The target is ferrochelatase, the enzyme that inserts iron into a porphyrin ring during heme synthesis.

Target sequence: MQKNKAKTGVLLVNLGTPDSTATGDVRKYLRQFLMDGRVIDFPYIPRWMLVNLIIAPFRALKSAKEYRKLWTERGSPLLFHTQDLREKLVEKLDMRQYEVEIAMRYQSPSIEEGLKKLNKANVKKIIVISLFPQYASATNGSVVDKVMEIARTWQIIPNITFVNNFVDHPLFLEAWAELGREMMEQEQYDRYLFSYHGLPERQIRKGSVDGYCQLSDKCCANYTKKNQFCYRGQCFHTTRLIADKLGLPEEKVITCFQSRLGKDPWIKPYTEDIIEELAKEGIKKVLVFSPAFVADCLETTVEVGEEYKEEFEELGGERWDLVPSLNSRDTWVECVKDLVEKNT

Starting design, a 94-residue minibinder: MSKREKFLDELDDALEIVDDLLDKFSDSGDPDFLRKLKMMRGFVIAFRIAAEYFDFDDDEIEKLRKRFKKLLRAYIKMYFGGDPDFDDFEELLR

The site is a largely hydrophobic helical stretch of the target, from Ile45 to Lys62, together with loop residues Ile40 and Phe42 and a second loop running from Leu261 to Asp264. The binder meets it mainly with helix 2, helix 3 and the loop between them. Every structure and outcome here is computed, and nothing has been measured.

The first variant combines G42L, Y53N and F54W, and the modelled interface improves. On binder helix 2, Gly42 only grazes the target, whereas Leu42 rests against target Ile45 and Met49. Binder Tyr53 lies against target Asp264 and shares a backbone hydrogen bond with Gly262, while Asn53 makes its backbone bond with target Lys263. In the binder's loop, Trp54 presents a larger ring to the same target residues as Phe54: Leu50, Ile55 and Leu261.

Some contacts elsewhere are lost, including that of binder Phe43 with target Met49. No single edit can take the credit, and all three are carried forward as the best design so far.

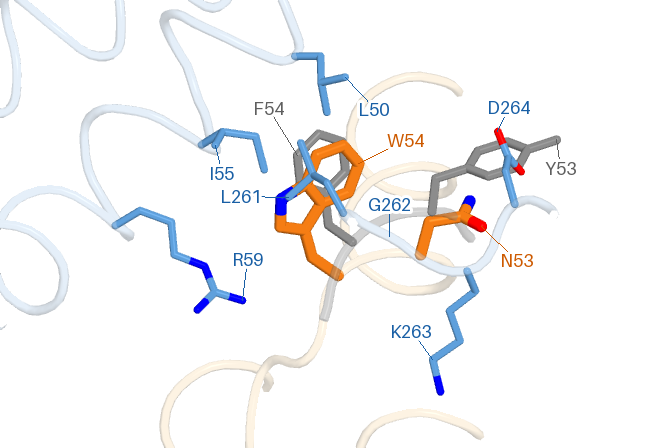
F54W and Y53N beside target Leu50, Ile55 and Leu261 to Asp264, with old side chains in gray, new ones in orange and target residues in blue. Here and below, any dashes link polar atoms that lie close in one sampled model; some don't hold up in repeat predictions, and the text doesn't count them.

Next comes F43L, whose predicted effect is positive. On helix 2, Phe43 touches target Leu53, while Leu43 reaches target Met49 instead. Binder Asn53 also gains contact with target Gly262, and binder Trp54 with target Arg59. The smaller hydrophobic side chain may let the helix settle more comfortably along the site. The edit is kept.

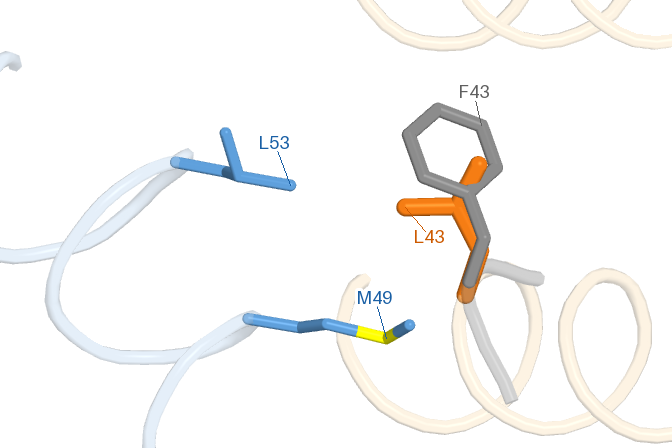
F43L with target Met49 and Leu53.

With L42S, predicted binding is about unchanged. Leu42 contacts target Ile45 and Met49, and Ser42 contacts Pro46 and Met49. Since a small polar residue does about as well, hydrophobic bulk here seems to matter little. The best design so far retains Leu42.

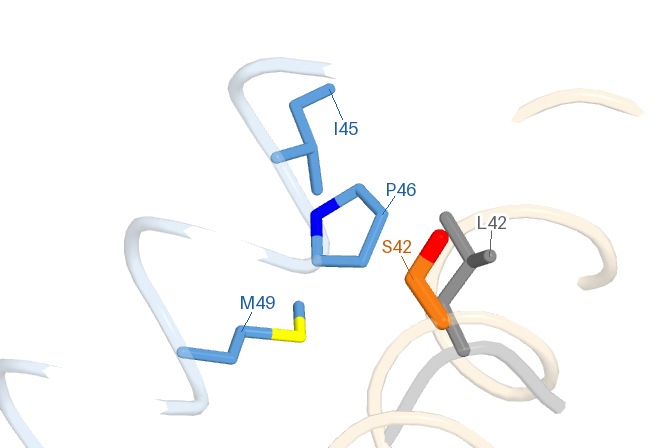
L42S with target Ile45, Pro46 and Met49.

R67H, on helix 3, is predicted to strengthen binding. Both arginine and histidine form a hydrogen bond to the backbone of target Leu53 and lie against target Phe58, so the contacts do not explain the gain. Perhaps a compact, mostly neutral ring suits these hydrophobic surroundings better than a long, charged chain. His67 is carried forward.

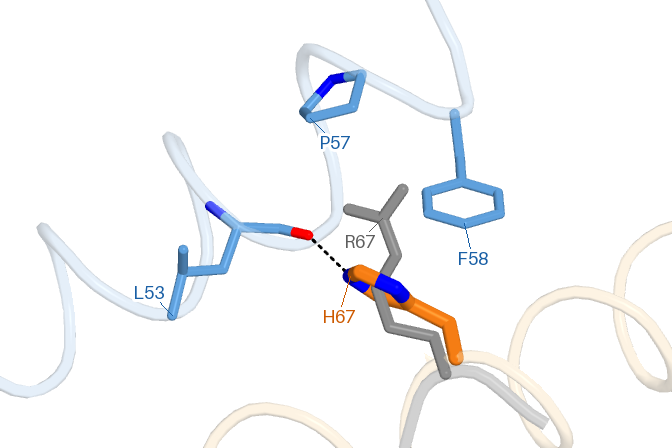
R67H with target Leu53, Pro57 and Phe58.

The variant with A50L has a strongly negative predicted effect. Ala50, on helix 2, sits directly against target Ile54. With leucine there, the binder cannot be placed reliably on the target, so there are no new contacts to interpret. A likely reason is that the gap fits a methyl group and little more. Ala50 stays.

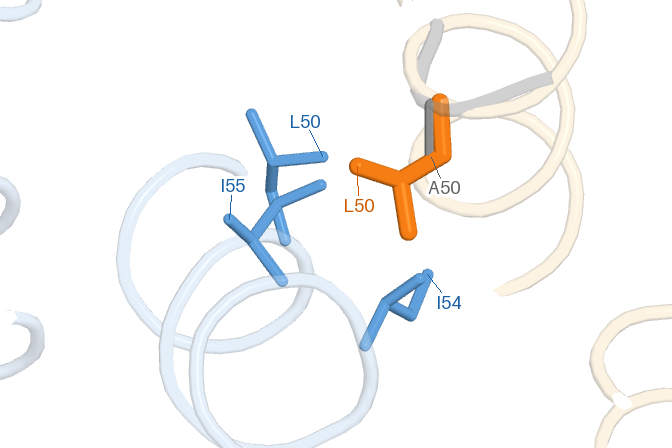
A50L laid onto the earlier design's pose, with target Leu50, Ile54 and Ile55.

With L42R, the modelled interface deteriorates. Arg42 keeps leucine's contact with target Met49 but loses the one with Ile45. Serine also gives up Ile45 without penalty, so that loss alone is a poor explanation. More plausibly, a long, charged side chain is unwelcome beside this nonpolar patch. The edit is dropped.

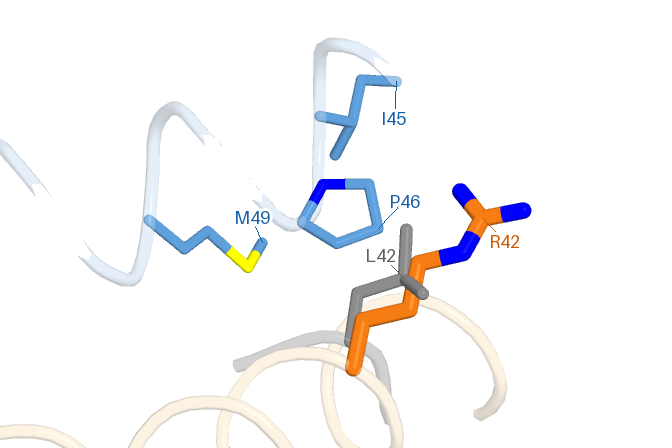
L42R with target Ile45, Pro46 and Met49.

F47M, on helix 2, is predicted to weaken binding. Methionine touches target Ile54 as phenylalanine does, and binder Asp55 even gains a backbone hydrogen bond to target Lys62. The contacts leave the decline unexplained, though a flexible chain may cover Ile54 less well than a flat, rigid ring. Phe47 is retained.

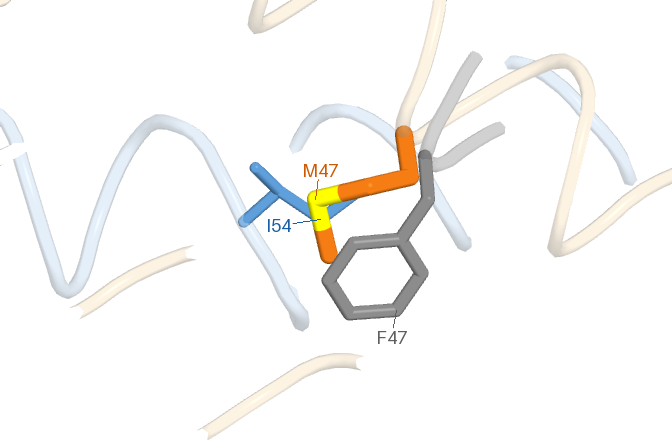
F47M with target Ile54.

At the same position, F47L makes the modelled interface deteriorate sharply. Leu47 still reaches target Ile54, but binder His67 loses its hydrogen bond to the backbone of target Leu53. Taken with the methionine variant, this suggests that hydrophobicity alone is not enough, and that the ring's shape may also help position neighbouring parts of the binder. Phe47 again stays.

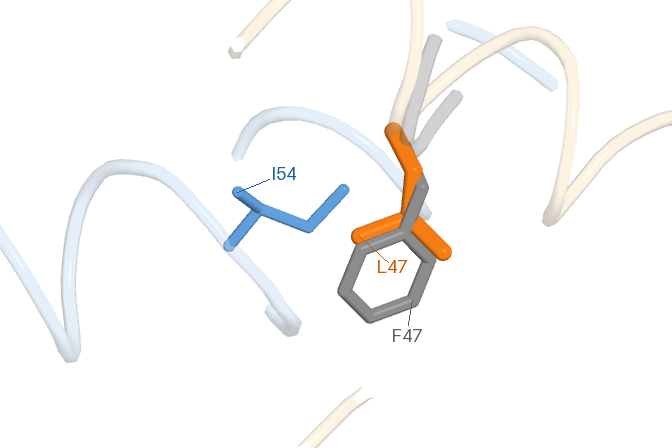
F47L with target Ile54.

In the binder's loop, D55P has an essentially neutral predicted effect. Asp55 forms a salt bridge with target Arg59, whereas Pro55 rests against that residue and makes a backbone hydrogen bond to it. New salt bridges join binder Asp57 to target Lys62 and binder Glu60 to target Arg59. These nearby acids may make up for the lost charge. The best design so far keeps Asp55.

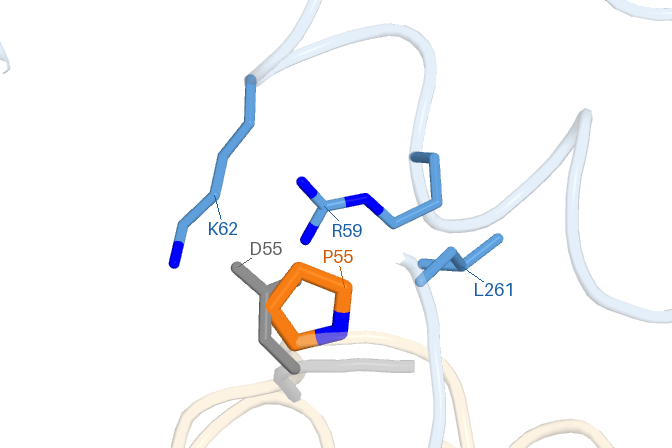
D55P with target Arg59, Lys62 and Leu261.

With L64I, on helix 3, the modelled interface improves. Leu64 contacts target Phe58, and Ile64 holds that contact while also reaching target Ile54. The two side chains are the same size, but isoleucine branches closer to the backbone, a shape that appears to fit this surface better. The edit joins the best design so far.

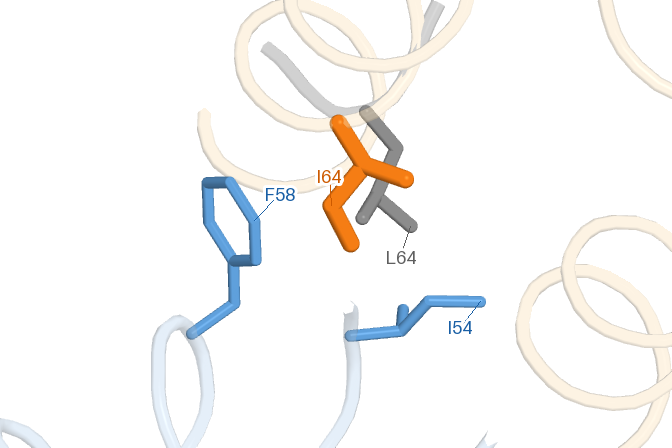
L64I with target Ile54 and Phe58.

A variant combining M39L, W54L and H67L is predicted to weaken binding greatly. On helix 2, Leu39 preserves methionine's contact with target Ile45. Leu54 keeps target Ile55 and Leu261 but no longer reaches Leu50 as tryptophan does. Leu67 remains against target Phe58, but its side chain cannot make histidine's hydrogen bond to the Leu53 backbone. Binder Phe56 also shifts from target Ile55 to Ile54.

The shorter reach at 54 and the missing bond at 67 are both plausible causes, but the edits cannot be judged separately. None is kept.

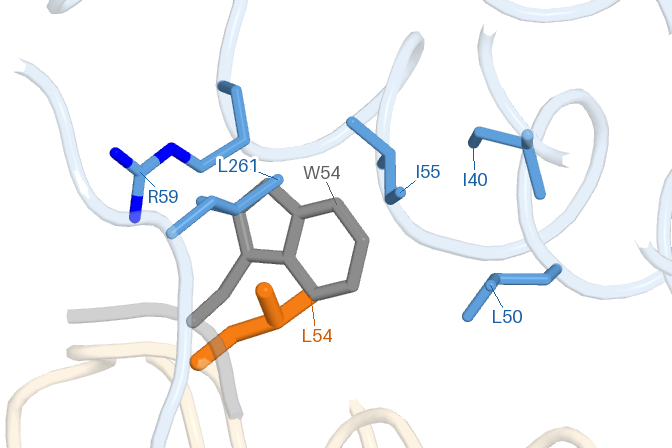
W54L with target Ile40, Leu50, Ile55, Arg59 and Leu261.

N53E leaves predicted binding much as it is. In the best design so far, Asn53 hydrogen-bonds to the backbones of target Gly262 and Lys263, and Glu53 preserves both bonds. It adds contact with Lys263 but brings its negative charge close to target Asp264, and these effects may cancel. Binder Trp54 meanwhile trades target Leu50 for Leu34. Asn53 remains.

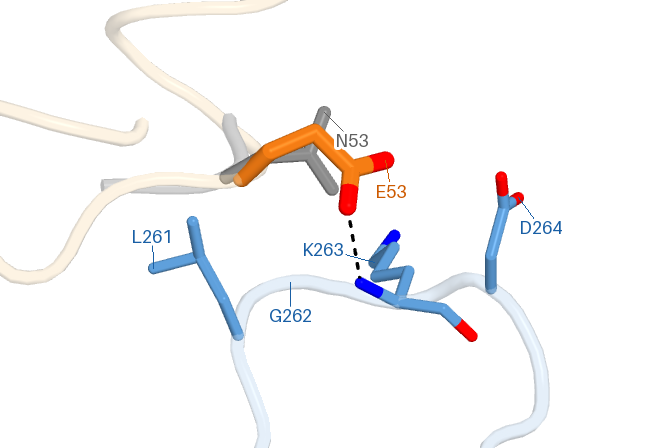
N53E with target Leu261, Gly262, Lys263 and Asp264.

For I49V, E60F and I64A together, the predicted effect is strongly negative. Beforehand, Ile49 on helix 2 nestles against target Phe42 and Leu50. On helix 3, Glu60 only brushes target Phe58 and Lys62, and Ile64 contacts target Ile54 and Phe58. The variant yields no dependable model of the complex. Trimming two hydrophobic side chains may remove support from both helices, although the new phenylalanine could also contribute. All three edits are discarded.

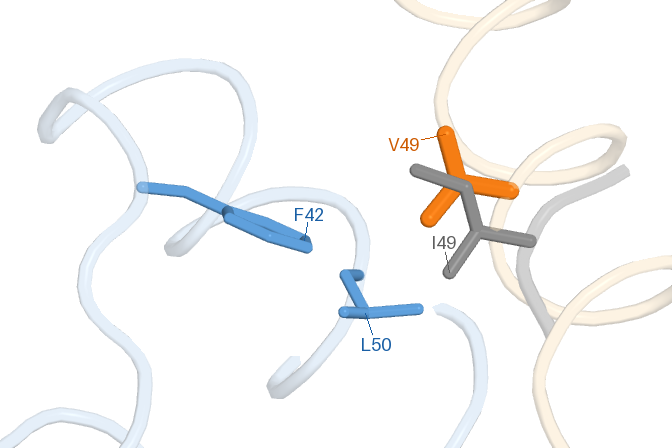
I49V with target Phe42 and Leu50.

With L42I, the modelled interface holds steady. In the current model Leu42 touches only target Met49, while Ile42 also reaches Ile45 and Pro46. The added contact brings no clear benefit, which agrees with the serine variant in suggesting that this position contributes little through packing. Leu42 is kept.

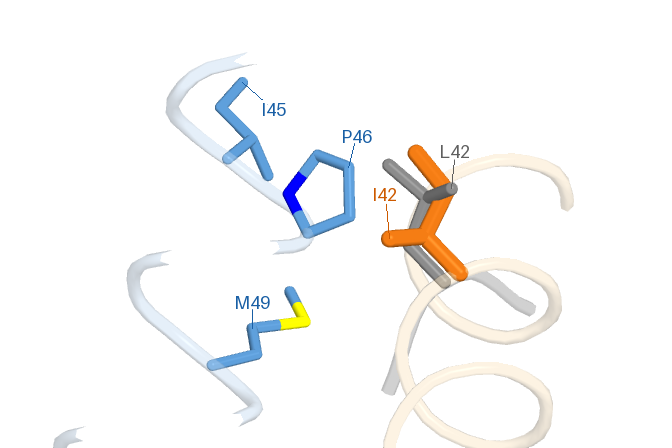
L42I with target Ile45, Pro46 and Met49.

The best design overall carries G42L, F43L, Y53N, F54W, L64I and R67H. Its interface is modelled with confidence and is predicted to be far better than that of the starting design.

Final sequence: MSKREKFLDELDDALEIVDDLLDKFSDSGDPDFLRKLKMMRLLVIAFRIAAENWDFDDDEIEKIRKHFKKLLRAYIKMYFGGDPDFDDFEELLR

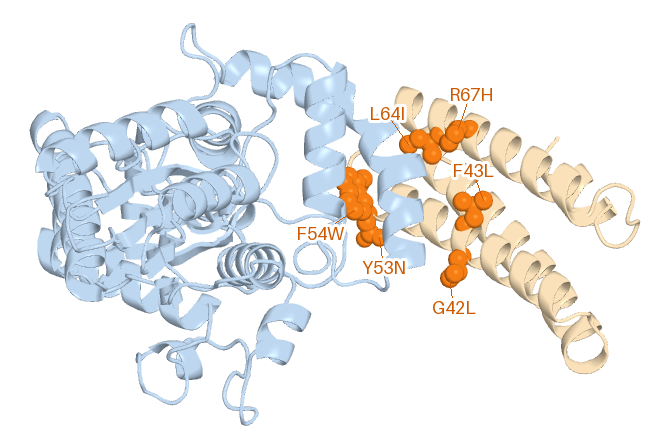
The whole final complex, with the target in pale blue, the binder in pale orange and the side chains that differ from the start as orange spheres.

Against this target, the predictions favor a closely fitted hydrophobic face over target Met49, Leu50, Ile54, Ile55 and Phe58. Around target Ile54, shape appears decisive: the binder does best with an aromatic Phe47, a small Ala50 and a branched Ile64. Leucine is preferred to phenylalanine at binder position 43. Histidine is preferred to arginine at 67, where it lies against target Phe58 and hydrogen-bonds to the Leu53 backbone. Binder Ile49 and Trp54, which cover target Phe42, Leu50, Ile55 and Leu261, also look worth keeping as large hydrophobic residues, though the evidence comes only from combined edits.

There is more freedom at binder position 42 (leucine, isoleucine or serine), at 53 (asparagine or glutamate, bonded to the target loop's backbone) and at 55 (aspartate or proline, beside target Arg59). The predictions argue against arginine at 42, added bulk at 50 and an aliphatic replacement for the ring at 47, and they suggest caution in shrinking several contacting side chains at once.